# Shaping a minibinder interface on DsrE

The target was the bacterial sulfur reduction protein DsrE, or a domain of it: MNKFLYVLSKGFEKSGGATRAMQFAALTAEAGHDTEAFLIDDAIHWAQWGMAEGIRASTGEHMKELLDKLVELKAPIHVCKACADKRLVGPDDLVNGTVLSGAPVLVKMMTDPEYKVFTF

The starting design was a 77-residue minibinder: DPLYKLEKMYERQVAMGKPVQISTIRTFIKGFYGDNKEIMKALKEYLKKVKGKKAKEAYKDFEDFIKKVKEILKKNQ

Here is the predicted structure of the unmutated complex.
């Protein structure tokens, strides 16, 4: 069992790459690995109510379904608090099962040698 | 229909008493229509006009913006 951190910065206009990243996160979580996602910059909008429902990857995956899968598997989905604050996105804008997290949470995982860290 | 979804999101922001979420609207429109120069110009003008306002106060501006986007899309059929 390994620990995986997926840091996603790709927003809505790069939806194919963002969906691929979240697909990989779901697959590692389904395989029984500790999996965490951390959304920064424009990627925080993926966790905003209404944003993910309309997007499908070329393989038919829908970002909303991938987010729901991670929540079901109890894989944390962190939303950058500073990024959300700057964009006027508050906790009441976020879908259930996501959490606002500061940079120290991200850095602690990135510097932990047990984590395999992938950025997208 | 992406615009219907954006309208629903905006109505939610009005009901919640929130300010206009500039980044949300920009990200949404750019994601679906970023290659359309007329829409992106209309977006820039709209966002400049509504920055700092409550969503309720700017509701007419939002409706006018959506109508303009629909008109541009219809002309490009």
């Amino acid at each position: 069992m390994n620990k995986f951190l997926y840091v996603l910065s790709k927003g809505f206009e790069k939806s194919g790459g963002a969906t691929r990243a979240m697909q990989f996160a779901a697959l590692t979580a389904e395989a029984g690995h500790d999996t965490e996602a951390f959304l920064i910059d424009d990627a925080i909008h993926w966790a905003q109510w209404g944003m993910a429902e309309g997007i499908r990857a070329s393989t038919g995956e829908h970002m909303k379904e991938l987010l729901d899968k991670l929540v079901e598997l109890k894989a944390p989905i962190h939303v950058c608090k500073a990024c959300a604050d700057k964009r006027l996105v508050g906790p009441d804008d976020l879908v259930n099962g996501t959490v606002l997290s500061g940079a120290p949470v991200l850095v602690k995982m990135m510097t932990d040698p047990e984590y395999k860290v992938f950025t997208f | 229909d992406p615009l219907y979804k954006l309208e629903k999101m905006y109505e939610r922001q009005v009901a919640m008493g929130k300010p206009v979420q500039i980044s949300t609207i920009r990200t949404f429109i750019k994601g679906f229509y970023g290659d359309n120069k007329e829409i992106m110009k209309a977006l820039k003008e709209y966002l400049k006009k509504v920055k700092g306002k409550k969503a309720k106060e700017a509701y007419k501006d939002f409706e006018d913006f959506i109508k303009k986007v629909k008109e541009i899309l219809k002309k490009n059929q």

The site on the target combined nonpolar side chains (F12, W49, M51, L88), polar H45 and Q48, an acidic pair (D92, D93) and a basic pair (K86, R87). The binder met it with its first two helices and the loop between them.

All structures and binding changes described here were predicted by computation, not observed in experiments. Each step was compared with the baseline, the best design up to that point.

## The aromatic patches and their surroundings

Step 1 combined R12→S and F28→N. Binder R12 had rested against target W49 and hydrogen-bonded to the D92 backbone, while binder F28 had leaned on target F12. Computed binding went down sharply. No reliable pose emerged, perhaps because small polar residues could not cover the target's rings.

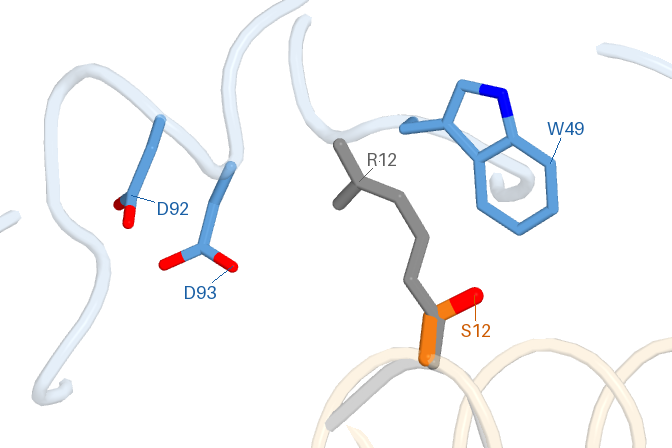
R12→S overlaid on the earlier pose, with the old side chain gray, the new one orange, and target W49, D92 and D93 blue. In every panel, a dashed line is a polar contact in that particular model; the text goes by what most predictions agree on, which may be fewer bonds.

Step 2 made F28→I and F32→I, replacing both phenylalanines that lay against target F12. The pair was predicted to impair binding severely. Binder I28 met target M51 and I55 instead, and I32 met target I55 and R56. Hydrophobicity alone apparently could not replace contact between rings.

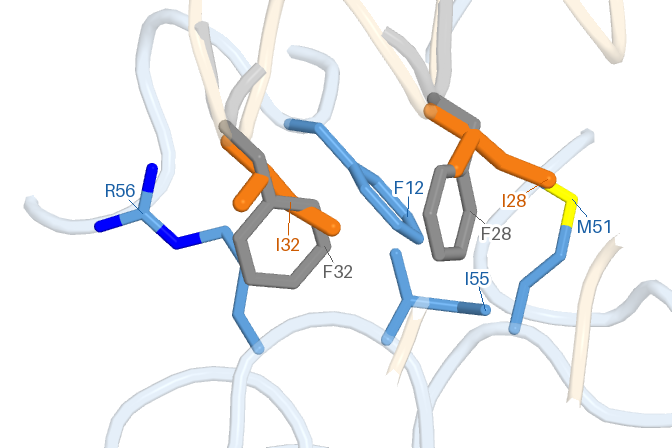
F28→I and F32→I beside target F12, M51, I55 and R56.

Step 3 paired K5→E, at a lysine touching target G50, with F28→I beside target F12. The variant was inferior by the score. Binder E5 touched target G54, and I28 again traded target F12 for M51. Either the missing ring or a negative charge near target E53 could have been responsible.

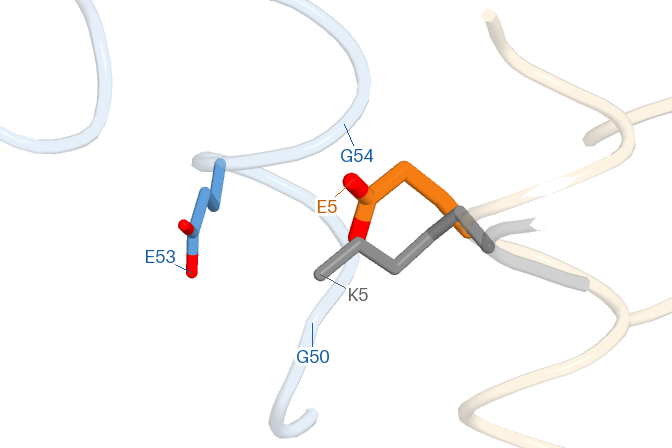
K5→E with target G50, E53 and G54.

## The connecting loop and its flanking helices

In step 4, M16→H changed a residue lying against target D92, and T24→N changed one that touched and hydrogen-bonded to target Q48. Computed binding fell steeply. The binder could not be placed with confidence, so no new contacts were available to explain the loss.

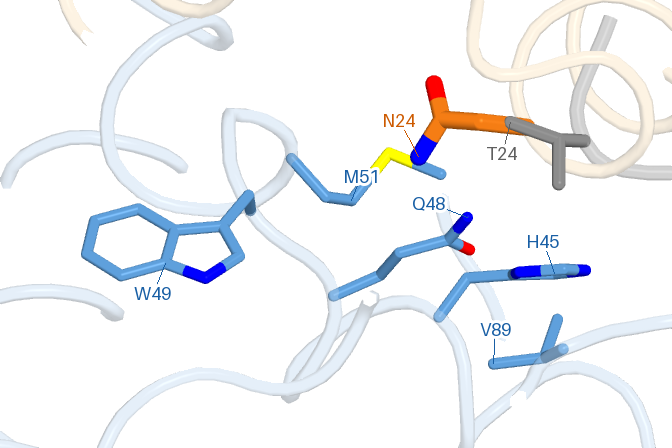
T24→N among target H45, Q48, W49, M51 and V89.

Step 5 introduced K5→R and M16→I, whose original side chains touched target G50 and D92, respectively. These swaps were expected to hurt. Binder R5 reached target M51 and bonded to the E53 backbone, and I16 stayed against target D92. However, binder M9 lost target W49 and G50, and binder P19 lost target L88, possibly outweighing the new bond.

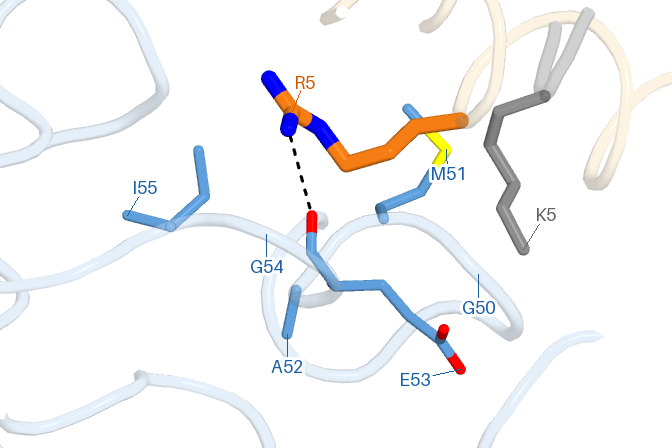
K5→R along the target stretch from G50 to I55.

Step 6 made Q13→M and K18→E. Binder Q13 had hydrogen-bonded to target D93, and K18 had formed salt bridges with target D92 and D93. The result was far inferior by the score. Both new residues only grazed target L88, and binder M16, P19 and Q21 also lost contacts. The acidic pair probably repelled the glutamate, loosening the loop.

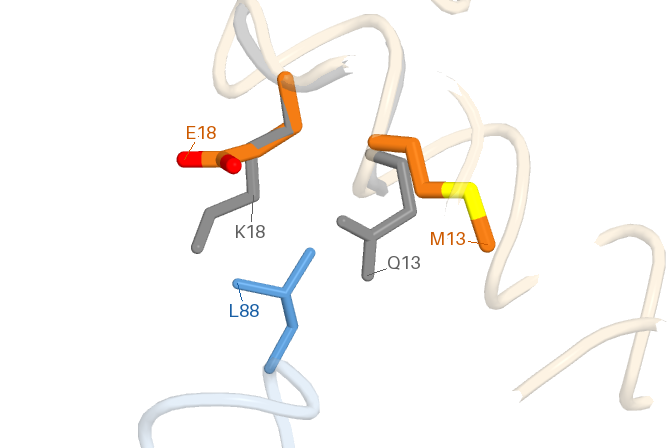
K18→E and Q13→M near target L88, with the old binder overlaid on the new pose.

Step 7 joined K5→R, beside target G50, with Q21→S. Binder Q21 had hydrogen-bonded to target Q48, D93 and the L88 backbone. Computed binding went down. Although R5 again bonded to the target E53 backbone, S21 held no lasting contact, suggesting that serine was too short to span glutamine's partners. The starting design remained the baseline.

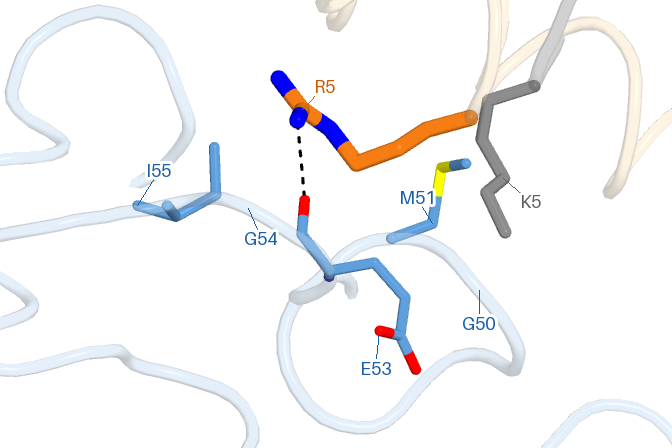
K5→R next to target G50, M51, E53, G54 and I55.

## Around the basic and acidic pairs

Step 8 brought P19→K and S23→D. Binder P19 had rested on target L88, while S23 had hydrogen-bonded to target H45 and R87. The swaps were predicted to improve binding, and both entered the baseline. Binder K19 only brushed target L88, and D23 lay against target R87 without serine's hydrogen bonds. A negative charge near the basic pair plausibly helped, although neither swap was tested alone.

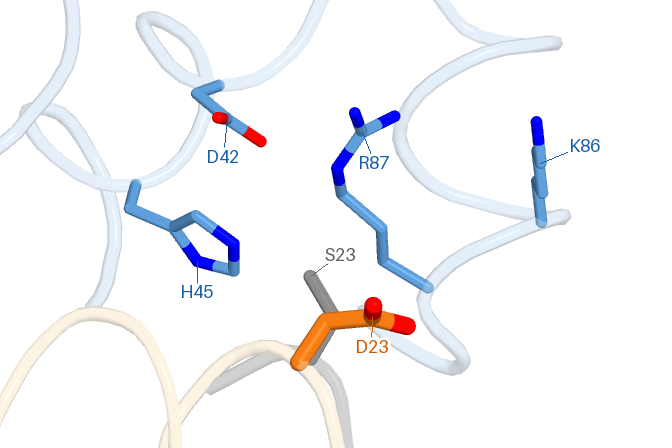
S23→D with target D42, H45, K86 and R87.

Step 9 made K8→N, where the lysine had skimmed target W49, and T27→S, where the threonine had touched target H45. Computed binding went up, and both were carried forward. Binder N8 settled against target W49, while S27 made only glancing contacts. Elsewhere, binder D23 gained a salt bridge to target K86, T24 reached target H45, and K5 exchanged a salt bridge with target E53 for a backbone hydrogen bond. The smaller side chains may have let the helices seat differently.

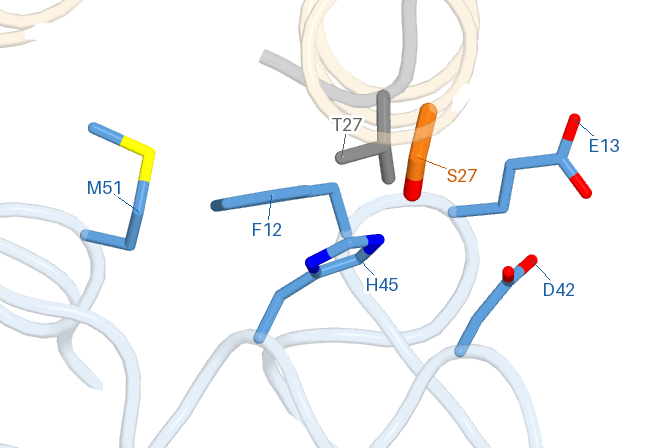
T27→S among target F12, E13, D42, H45 and M51.

Step 10 combined M16→I, beside target D92, with Q21→M, at the glutamine bonded to target Q48, L88 and D93. This was expected to hurt greatly. The pose shifted, I16 moved to target L88, and M21 found no stable partner. Methionine has roughly glutamine's reach but lacks its amide, so hydrogen bonding probably mattered beyond length.

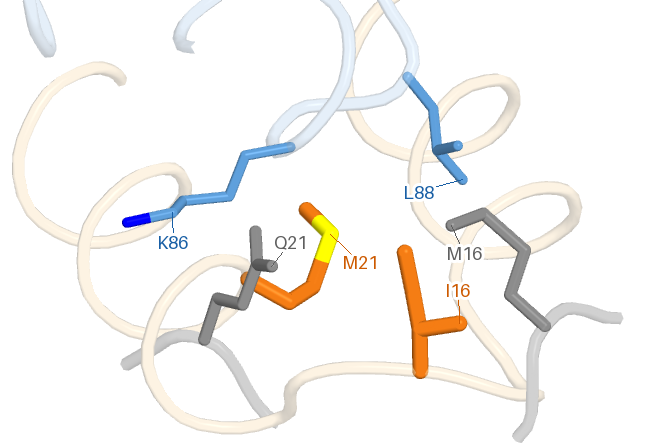
Q21→M and M16→I near target K86 and L88, with the old binder superimposed on the new pose.

Step 11 tried D23→R and F28→M. Binder D23 had bridged to target K86 and touched R87, and F28 had contacted target F12 and M51. Computed binding dropped heavily. The pose was uncertain, but a positive charge facing the basic pair and the loss of a ring were both plausible causes.

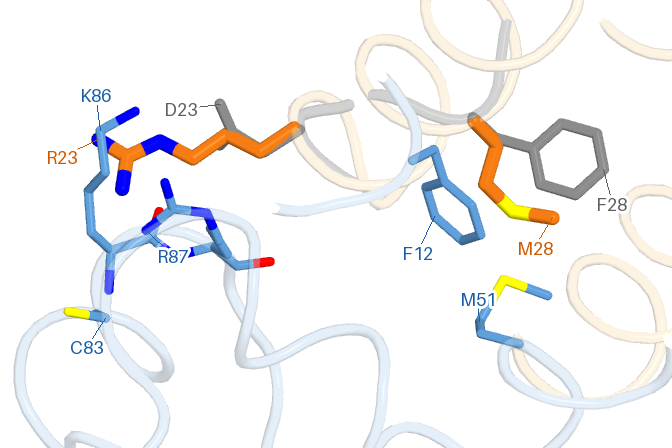
D23→R and F28→M overlaid on the earlier pose, with target F12, M51, K86 and R87.

Step 12 made R12→K, at the arginine against target W49 and the D92 backbone, and D23→K, at the partner of target K86. The design was much inferior by the score. Binder K12 traded those contacts for a salt bridge to target D93. Binder K23 bridged to target D41 but sat close to positively charged R87. The new bridges apparently did not offset that repulsion and the lost contacts.

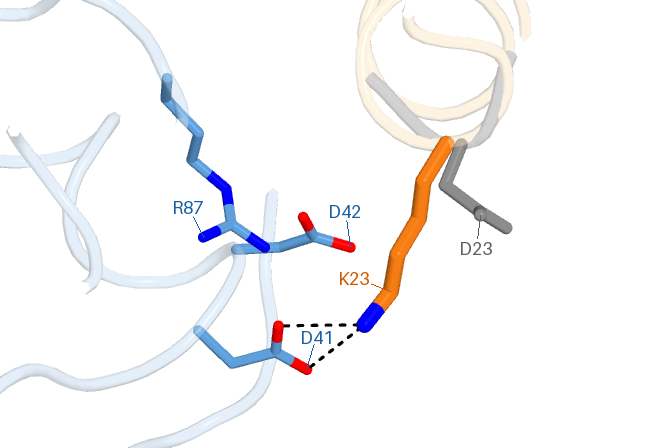
D23→K with target D41, D42 and R87, the old binder overlaid on the new pose.

Step 13 paired K18→R with the reversion D23→S. Binder K18 had bridged to target D92 and D93, and D23 to target K86. The swaps were predicted to impair binding strongly. Binder R18 kept only the bridge to target D93, and S23 merely touched target R87. Weaker charge pairing at both patches was the likely reason.

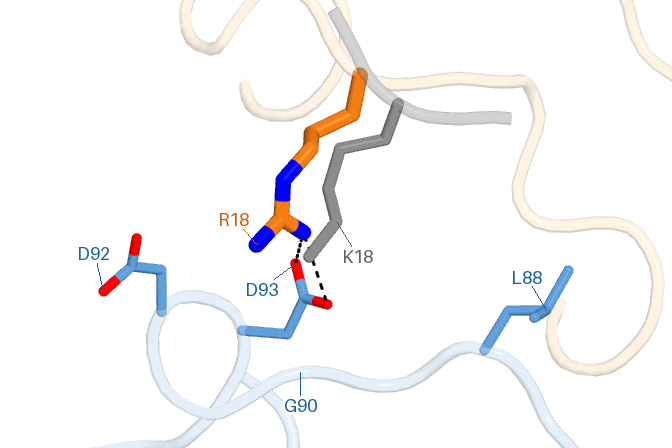
K18→R beside target L88, G90, D92 and D93.

## Helix 1, its neighbors and the outer surface

Step 14 made K5→Q and F28→L. Binder K5 had bonded to the target E53 backbone, and F28 had lain against target F12 and M51. Computed binding declined. Binder Q5 bonded to the target G50 backbone instead, L28 retained only target M51, and D23 lost its bridge to target K86. Leucine, like isoleucine, seemed a poor substitute for the ring.

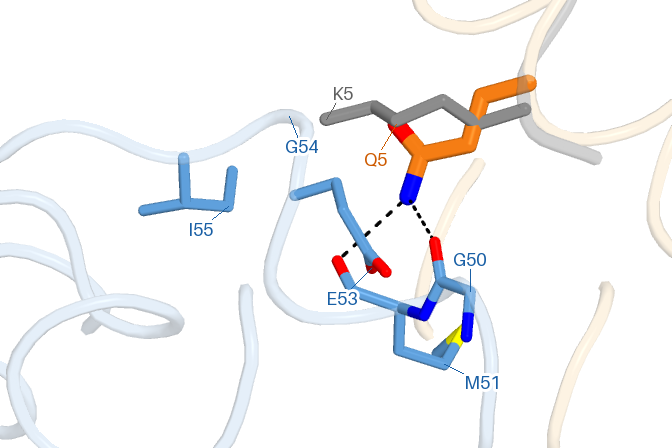
K5→Q with target G50, M51, E53, G54 and I55.

Step 15 combined Q13→M and N36→D. By then binder Q13 only grazed target Q48, and N36, in a loop, had no persistent target contact. The variant was superior by the score and became the baseline. Neither new residue held a steady contact, so the contacts did not explain the gain. The result did point to K18→E as the likelier problem in step 6, although the background differed.

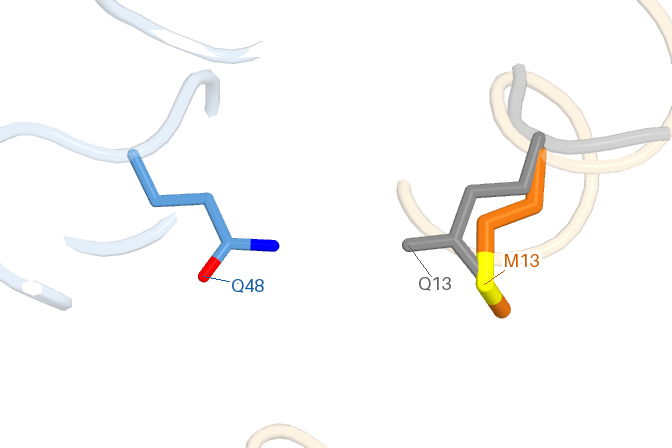
Q13→M near target Q48.

Step 16 introduced R12→Y and K18→S. Binder R12 had engaged target W49 and the D92 backbone, and K18 the target's acidic pair. A large loss of binding was predicted. No dependable pose was found, plausibly because positive charges facing the acidic pair had been removed.

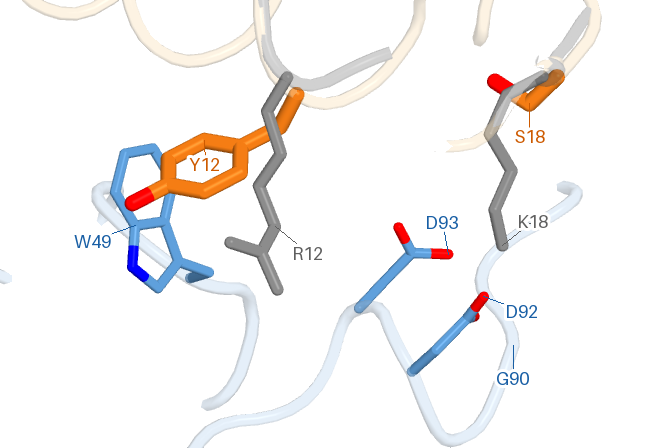
R12→Y and K18→S overlaid on the earlier pose, with target W49, G90, D92 and D93.

Step 17 made K37→P in binder helix 3 and K60→D in helix 4, where neither lysine had a regular target partner. Computed binding was essentially unchanged, and the baseline stood. The new residues also stayed clear of the target, which probably explained their lack of effect.

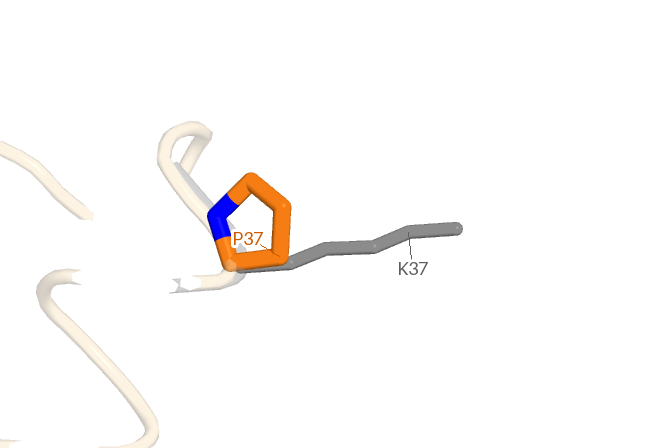
K37→P, with no target residue near enough to draw.

Step 18 paired K5→Q with K30→R. Binder K5 had bonded to the backbone of target M51 and E53, and K30 had formed a salt bridge with target E13. The combination was expected to hurt. Binder R30 preserved that bridge, but Q5 bonded to the backbone of target G50 and M51. Binder F32 lost target F12, and D23 lost its bridge to target K86, as in step 14. That repetition cast suspicion on K5→Q without isolating it.

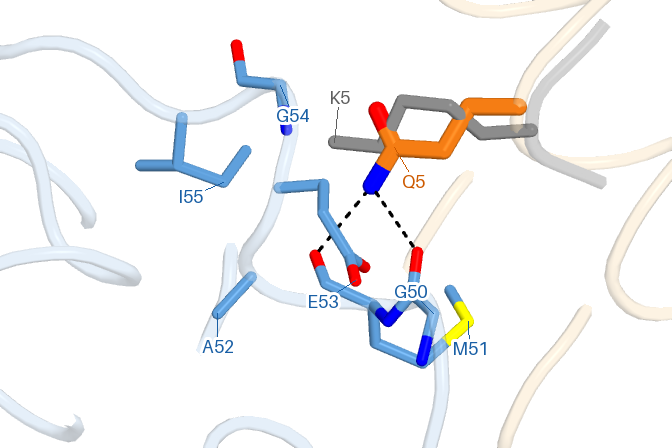
K5→Q along target residues G50 to I55.

Step 19 made R12→G, beside target W49 and D92, and K18→E, at the lysine bridging target D92 and D93. Computed binding went far down, and the swaps were dropped. No trustworthy pose remained. Glycine presumably left target W49 less covered, while glutamate set like charges against each other.

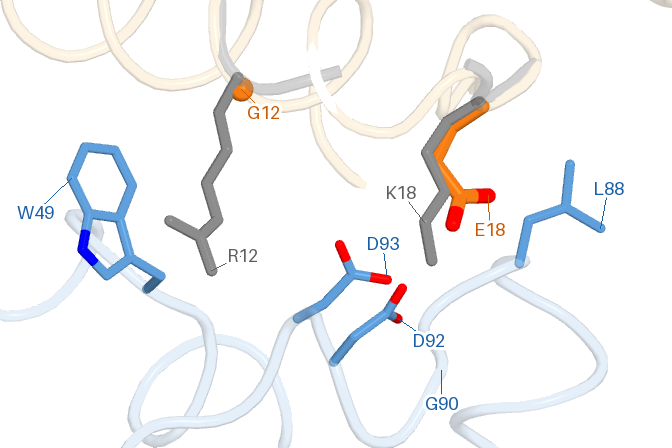
R12→G and K18→E overlaid on the earlier pose, with target W49, L88, D92 and D93.

## The whole interface

The best design came from step 15 and carried K8→N, Q13→M, P19→K, S23→D, T27→S and N36→D. It was far superior to the start by the score, and its interface was predicted with confidence.

Its sequence was: DPLYKLENMYERMVAMGKKVQIDTIRSFIKGFYGDDKEIMKALKEYLKKVKGKKAKEAYKDFEDFIKKVKEILKKNQ

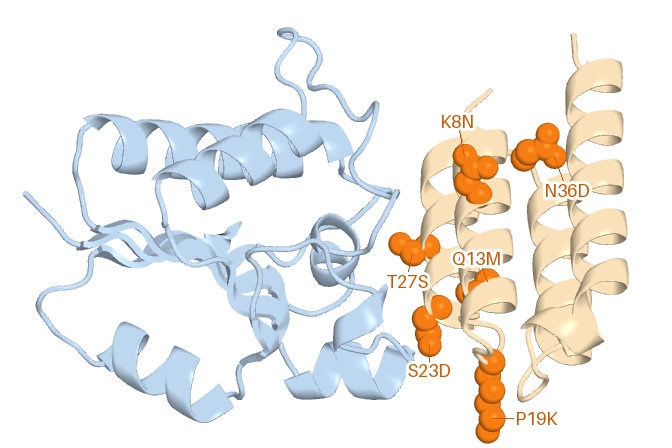
The final complex, with the target pale blue, the binder pale orange, and side chains that differ from the start as orange spheres.

Because swaps came in pairs, the preferences of single positions remained inferences. The predictions favored complementary charges: lysine at binder position 18 facing target D92 and D93, and aspartate at 23 facing target K86 and R87. They favored arginine at 12 against target W49 and the D92 backbone, and phenylalanines at 28 and 32 around target F12. Hydrogen bonds completed the modelled interface, from binder Q21 to target Q48, L88 and D93, from binder T24 to target Q48, and from binder K5 to the backbone of target M51 and E53. Binder M16 stayed against target D92, and the smaller N8 and S27 were favored together.

The predictions argued against an acid at binder position 18, a base at 23, a nonaromatic residue at 28, and removal of the amide at 21. Even exchanges between lysine and arginine appeared only in designs with lower computed binding, suggesting that this site called for a matching shape as well as a matching charge.